# Changing a nanobody against a Lonsdalea britannica protein

The target is an NAD(P)-binding domain-containing protein from Lonsdalea britannica, possibly a single domain of it: MTKHISLVGVGVLGKAIALRLRQCQYTLSLYNRTASKAEALTGSGVHAVSSLSQLLTRKAPIILICLTDAQATKTLFCTPEIKNKLEECQPLIVNISTIGPQDSQHMEAFFQRHGAHYVEAPFPGAPKARAPANWLAG

The starting nanobody, numbered sequentially along its chain: QVQLQESGGGLVQAGGSLRLSCAASGSISSIRPVGWYRQAPGKQRELVAVIGEDFEVPADSVKGRFTISRDNAKNTVYLQMDSLRPEDTAVYYCNANNSGGKRGRYWGQGTQVTVSS

Predicted starting complex, target first:
Amino acid sequence: MTKHISLVGVGVLGKAIALRLRQCQYTLSLYNRTASKAEALTGSGVHAVSSLSQLLTRKAPIILICLTDAQATKTLFCTPEIKNKLEECQPLIVNISTIGPQDSQHMEAFFQRHGAHYVEAPFPGAPKARAPANWLAG
Amino acid sequence: QVQLQESGGGLVQAGGSLRLSCAASGSISSIRPVGWYRQAPGKQRELVAVIGEDFEVPADSVKGRFTISRDNAKNTVYLQMDSLRPEDTAVYYCNANNSGGKRGRYWGQGTQVTVSS
């Protein structure tokens, strides 16, 4: 069974994670504000989408967030359309960025209020960082 | 639309085990993902573990002690809690956020787990 993961943010860390997941044969949907960064990775089960709305329409059960700060993440997800799609999809949001405790509590409350489950999994040694074991098997 | 009901809580000695059950009113294979949460007195509700079709993710605070699983034939998600500690005392809830409609997350009554020292 092919596992599907969506990734928001294809900067240095996000690209490393996407390449690792591709090696593990995940189906990937990628969104990045600068579209060319996501498009450069397309092929072999990797799809770039042009909006967060399109990303959510693909209904991956896991969405990785690899953005620079909590405010950027809140701003990106805070539209009524995106909130509605989160409630429809009910995904697990994994925030890979390191954020402060207050931002962490606000982020958790935001995603949970809108139907998602939320965890933080910062990667101290990217690209050698570890994802939760069940989606990086080995 | 799926509704979830928690059961299996109780009083247990520290170091003991309990298994909680989360029964779904519809096919659990359409529920994505299901989370177990807990709320101790005076604290915010926190995620304990989450399960989807191809993943299980425990929170750091319970990693190695709690295991989330599911049985699609029974439409049930389980939380196996081992090596219980007094700080695990809380009301435990399961949730997939389609109970009670589209707007906001619905929380049932939960199931009480009390761990005595």

All structures and effects described here are unverified predictions from a model, not measurements.

1. R32N+E53L / the target: predicted unfavorable. In the starting binder, CDR1 Arg32 hydrogen-bonds to the backbone of target Lys59, and CDR2 Glu53 rests against target Met1. Both replacements remove a charge, and the variant finds no reliable binding position, so the changes cannot be judged separately. The starting design remains the incumbent.

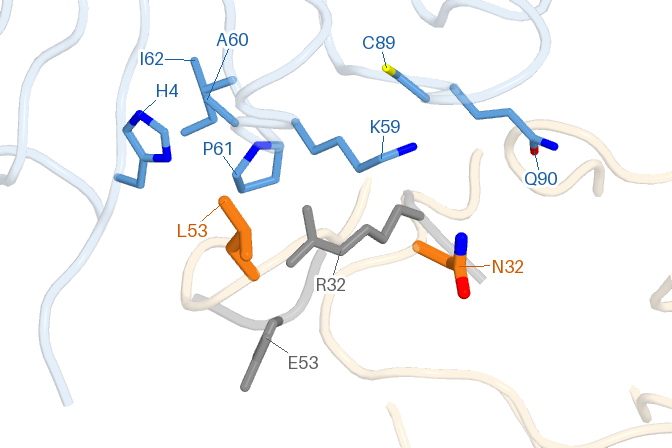
R32N+E53L laid onto the earlier pose near target Lys59, Pro61 and Ile62, with old side chains gray, new ones orange and target residues blue. Throughout, dashed lines are the polar contacts of just the one model drawn; a bond that most other predictions lack is treated as absent in the text.

2. Let's talk about E53L+G101Q. It is predicted to hurt binding badly. The binder gives up Glu53, its contact with target Met1, and CDR3 Gly101, which has no lasting contact. Glutamine may restrict a loop that needs glycine's flexibility, but no dependable pose emerges to show this. Neither change is kept.

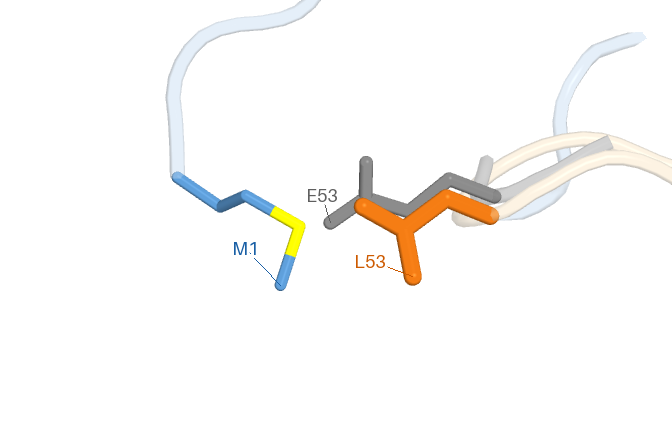
E53L beside target Met1.

3. Carrying N98Q, the binder is probably about as strong as the incumbent. CDR3 Asn98 only grazes target Glu87 and Gln90, and the longer glutamine makes no persistent contact. There appears to be little to lose here in this pose, and Asn98 stays.

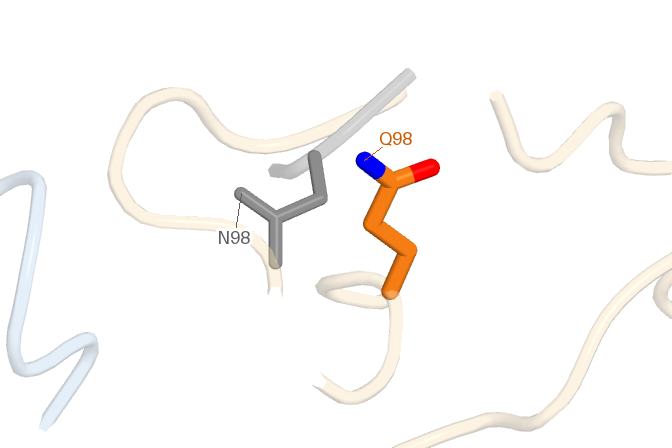
N98Q, with the old binder laid onto the new pose and no target residue near enough to draw.

4. Next to the incumbent, the R32K variant is predicted to bind about equally well. Lysine keeps the positive charge in CDR1 and hydrogen-bonds to the backbone of target Glu88 instead of Lys59, while binder Pro33 stops leaning on target His117. One backbone partner seems to substitute for another, and the incumbent stands.

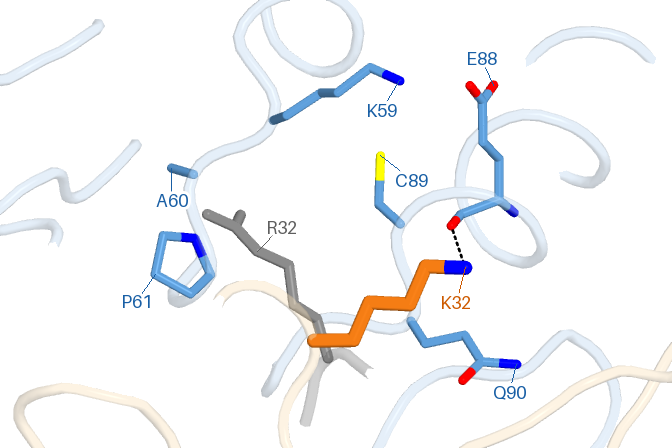
R32K near target Lys59, Pro61 and Glu88.

5. For the N97Q variant, predicted affinity falls relative to the incumbent. CDR3 Asn97 nestles against target Gln90 and Gly115. Glutamine keeps both contacts and adds a hydrogen bond from its own backbone to Gln90, but the binder shifts and its Pro33 leaves target Pro91. The extra length may be awkward to accommodate. Asn97 stays.

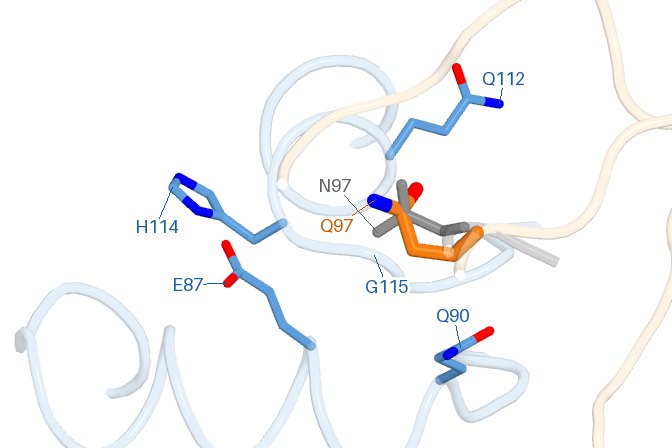
N97Q near target Gln90 and Gly115.

6. R105H gets a predicted verdict of worse. CDR3 Arg105 hydrogen-bonds to the backbone of target Gln112, Gly115 and Ala116. Histidine is shorter and mostly uncharged, so it probably cannot span these carbonyl oxygens as arginine does. The variant has no trustworthy pose and is dropped.

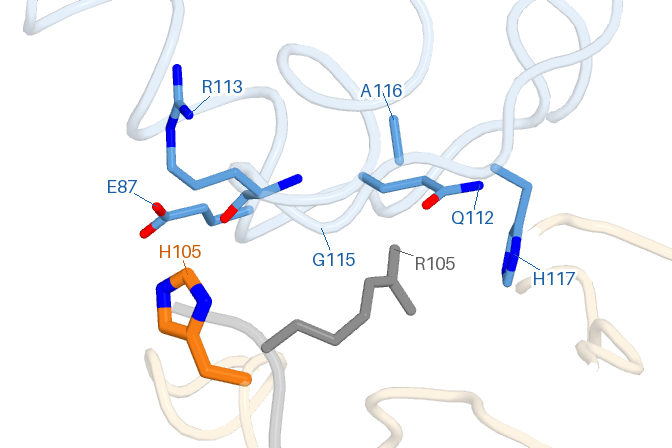
R105H near target Gln112, Gly115 and Ala116.

7. V34N / the target: predicted strongly unfavorable. Binder Val34, in CDR1, only brushes target His117, yet with asparagine the model cannot place the binder reliably. So slight a contact does not explain the loss; valine may instead support the nanobody's own fold. Val34 stays.

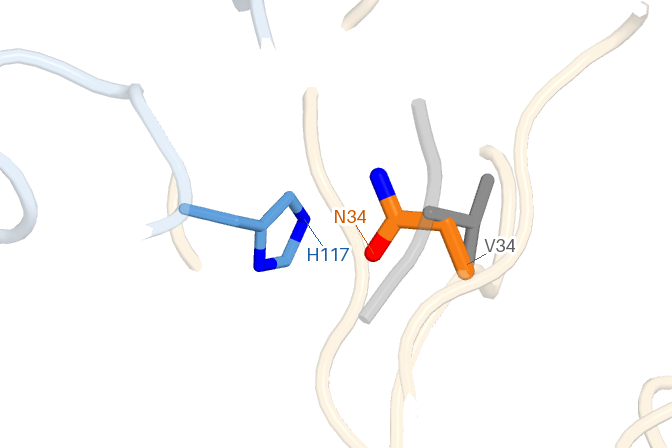
V34N beside target His117.

8. Now consider P33S+F55L. It is predicted to help binding. CDR1 Pro33 lies against target Pro91, Leu92 and His117, whereas serine only skims the last two. In CDR2, Leu55 keeps phenylalanine's contacts with target Ile62 and Leu92 and adds Pro127. The binder repositions: its Arg32 meets target Pro61, its Val50 meets Val119 and its Asp54 forms a salt bridge with Lys3, though its Val57 leaves Leu92. The new seating may explain the gain, which belongs to the pair. This variant becomes the incumbent.

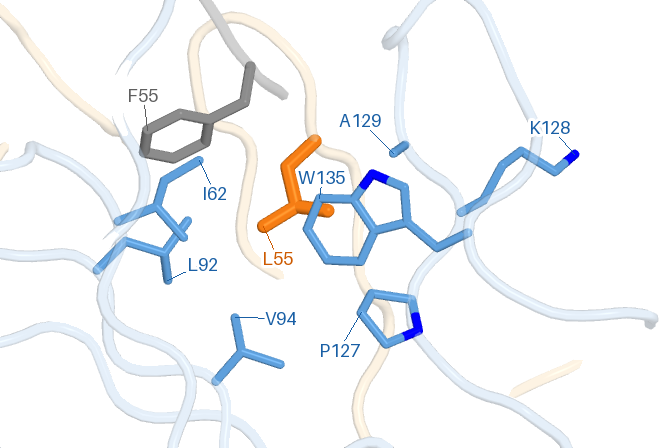
F55L near target Ile62, Leu92 and Pro127.

9. With N95K+N97S, the binder is probably weaker than the incumbent. In the current pose, binder Asn97 hydrogen-bonds to the backbone of target Gln90, Pro91 and Gly115. Serine retains only the Gly115 bond, although it and binder Ser33 both gain bonds to target His117. Nearby in CDR3, Lys95 preserves a backbone bond to His117 and also presses against it. These additions apparently fail to compensate, and both asparagines stay.

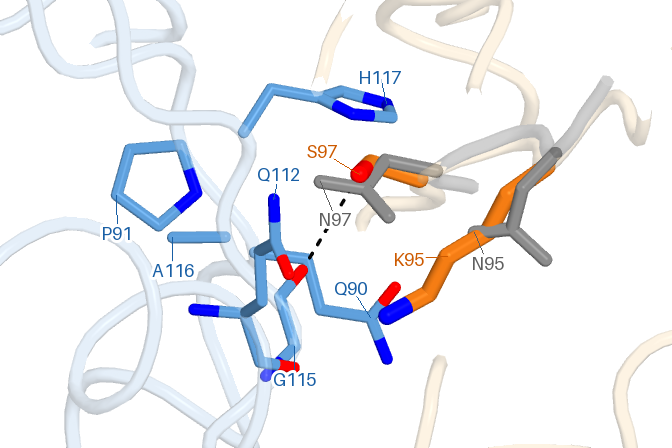
N95K+N97S near target Gln90, Pro91, Gly115 and His117.

10. Next to the incumbent, the R32N+E53L variant is predicted to bind better. Binder Asn32 stays against target Pro61 and bonds to the backbone of Cys89 and Gln90, where arginine reached Lys59 and Cys89. Binder Glu53 hardly meets target Arg130, but Leu53 settles against the nonpolar Pro61 and Ile62. As the pose shifts, target Leu92 trades binder Leu55 for Ser33, and binder Asp54 loses its packing against Lys3. The same pair fares worse in variant 1, so its benefit evidently depends on having P33S+F55L in place. This is the new incumbent.

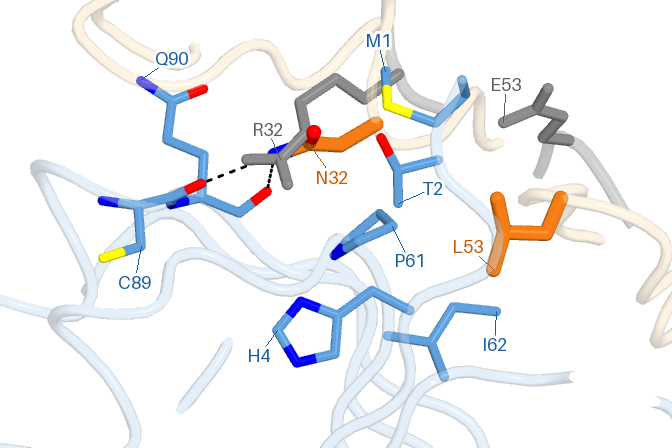
R32N+E53L near target Pro61, Ile62, Cys89 and Gln90.

11. For the S29G+N97Q variant, expected affinity falls sharply. CDR1 Ser29 has only a faint contact with target Met1, which glycine loses. Binder Gln97 and Ser33 gain hydrogen bonds to target His117, but all of Asn97's bonds to the target backbone disappear. N97Q is also harmful alone in variant 5, making it the likelier cause, though S29G may contribute. Both are discarded.

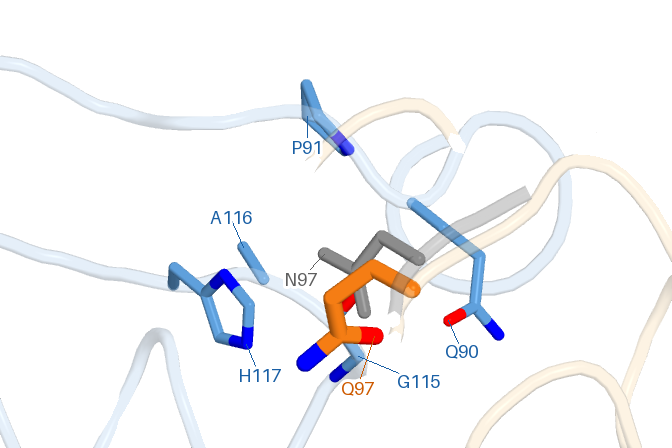
N97Q near target Gln90, Pro91, Gly115 and His117.

12. The predicted call on D54Q is much worse. CDR2 Asp54 now hydrogen-bonds to target Tyr26, with the positively charged Lys3 nearby. Glutamine is longer and neutral, and the variant has no convincing pose. This spot plausibly wants a short, negatively charged side chain, so Asp54 stays.

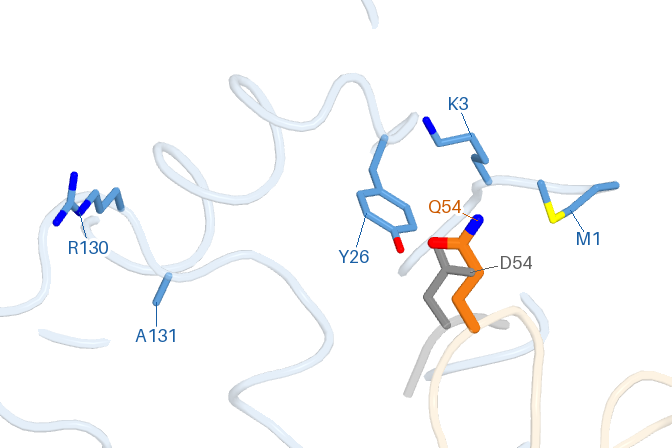
D54Q near target Lys3, Tyr26 and Arg130.

13. D54I+R103F / the target: predicted highly unfavorable. Isoleucine cannot make binder Asp54's hydrogen bond to target Tyr26, and phenylalanine replaces CDR3 Arg103, which lightly touches target Gln90. No reliable complex emerges. Losing the aspartate could suffice, as variant 12 suggests, which leaves the effect of R103F unknown. The incumbent is unchanged.

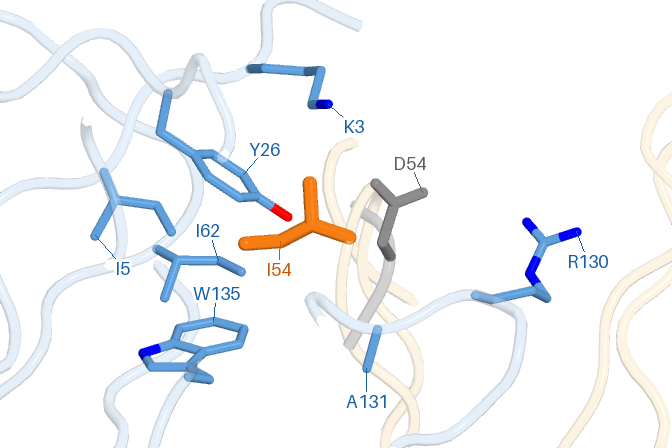
D54I laid onto the earlier pose near target Lys3, Ile5 and Tyr26.

14. Let's talk about E56G. It is expected to help binding. CDR2 Glu56 has no stable partner, and glycine merely grazes target Trp135. The larger differences lie elsewhere: binder Leu53 reaches target Ile5, and binder Ser33 and the Asn95 side chain hydrogen-bond to target His117. In exchange, His117 loses its bonds to binder Tyr37 and the Asn95 backbone, along with Asn95's packing. Glycine may free CDR2 to settle more comfortably. The variant takes over as the incumbent.

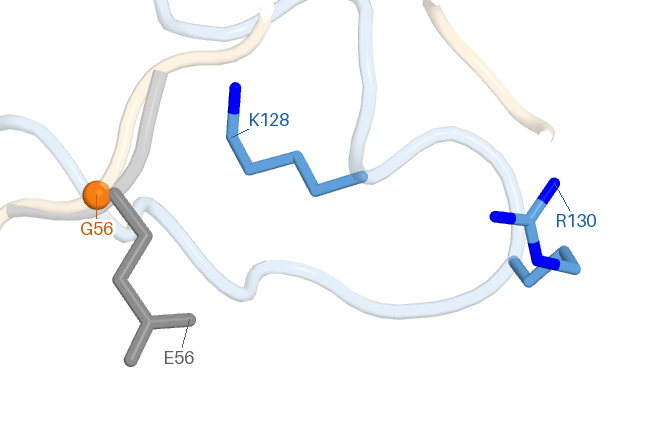
E56G near target Lys128 and Arg130.

15. Carrying S99G, the binder is probably far weaker than the incumbent. CDR3 Ser99 sits against target Cys89 and hydrogen-bonds to its backbone. Glycine offers a backbone bond to target Gln90 instead, while binder Asn97 loses its bonds to Gln90 and Pro91, and binder Asn98 its bond to Gln90. The small hydroxyl seems to steady this whole stretch of loop. Ser99 stays.

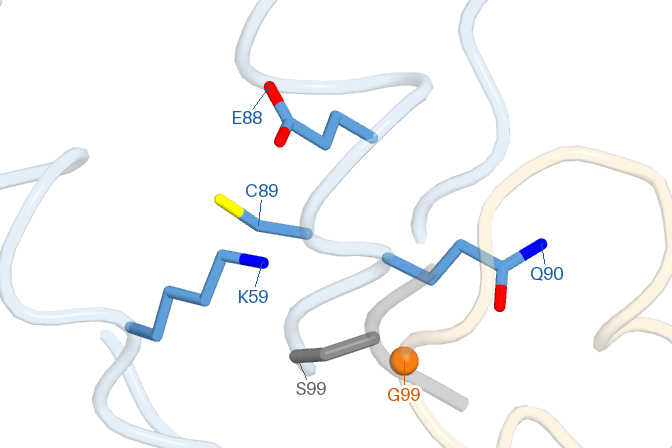
S99G near target Glu88, Cys89 and Gln90.

16. Next to the incumbent, the G100Y+R103K variant is predicted to bind worse. In CDR3, Gly100 bonds backbone to backbone with target Glu88, and Arg103 now hydrogen-bonds to target Asn84 and forms a salt bridge with Glu87. Tyrosine lies against target Gly115 instead, and lysine holds no partner despite its charge. Binder Gly56 gains a backbone bond with target Trp135, but the binder's Leu53, Asn97 and Asn98 all lose contacts. Either change could be unsettling the loop, and neither is kept.

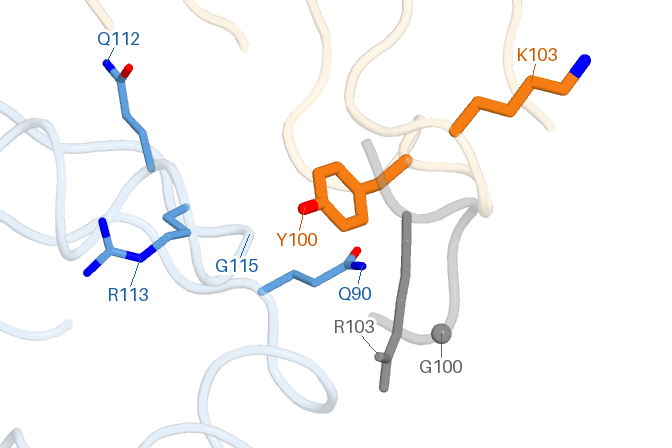
G100Y+R103K, with the old binder laid onto the new pose, near target Gln90, Gln112 and Gly115.

17. For the G56P+N97V variant, predicted affinity drops steeply. Binder Val97 still touches target Gln90 and His117, but its nonpolar side chain cannot reproduce asparagine's backbone bonds. Pro56 stiffens CDR2 and skims target Asn134 rather than Trp135. The contacts around His117 revert to their pattern before E56G, binder Leu53 leaves target Ile5, and binder Gly100 loses its bond to Glu88. Both changes may contribute, and both are dropped.

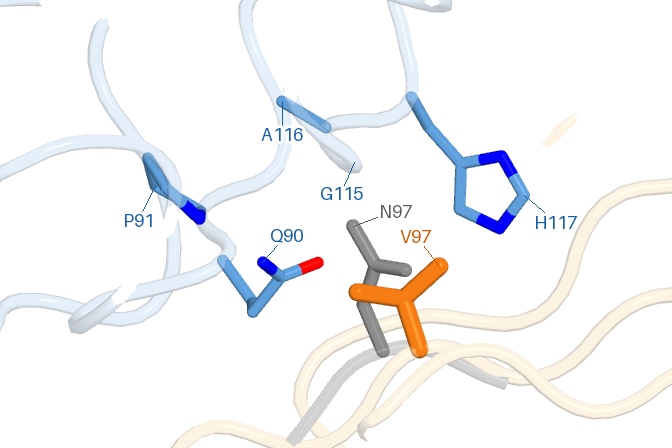
N97V near target Gln90, Pro91, Gly115 and His117.

The best design overall is variant 14, carrying R32N+P33S+E53L+F55L+E56G. It is predicted to bind far better than the starting nanobody, with a confidently modelled interface.

Its sequence is: QVQLQESGGGLVQAGGSLRLSCAASGSISSINSVGWYRQAPGKQRELVAVIGLDLGVPADSVKGRFTISRDNAKNTVYLQMDSLRPEDTAVYYCNANNSGGKRGRYWGQGTQVTVSS

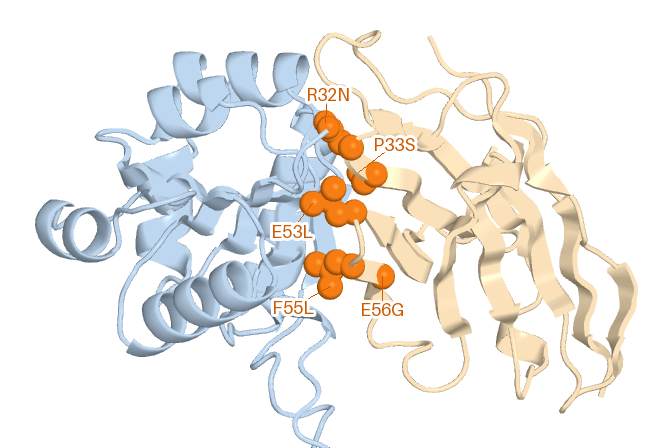
The whole final complex, with the target pale blue, the binder pale orange and side chains that differ from the start as orange spheres.

The predictions favor a binder that covers the target's nonpolar strands while hydrogen-bonding to the exposed backbone of its loops. Aliphatic side chains suit the first job: binder Leu53 covers target Ile5, Tyr26, Pro61 and Ile62, binder Leu55 meets Ile62, Trp135 and Leu136, and binder Leu47, Val50 and Val57 gather around Val119. Beside them, the model prefers aspartate at binder position 54, paired with target Lys3, and flexible glycine at 56.

Short polar side chains suit the second job. Binder Asn32, Asn97 and Ser99 grip the target backbone from Cys89 to Pro91, with Asn97 also reaching Gly115, and the CDR3 backbone adds bonds to Glu88 and Gln90. Binder Ser33, Asn95 and Arg105 hydrogen-bond to target His117, against which framework Tyr37 rests. Arginine's reach appears useful at 103, facing target Asn84 and Glu87, and at 105, facing the Ala116 backbone.

The predictions discourage replacing binder Asn97, neutralizing Asp54, removing the Ser99 hydroxyl, making Val34 polar or shortening Arg105 to histidine. Enlarging Gly100 or Gly101 also looks risky, though each is tested only alongside another change. Context matters too: the model favors Asn32 with Leu53 only once Ser33 and Leu55 are present.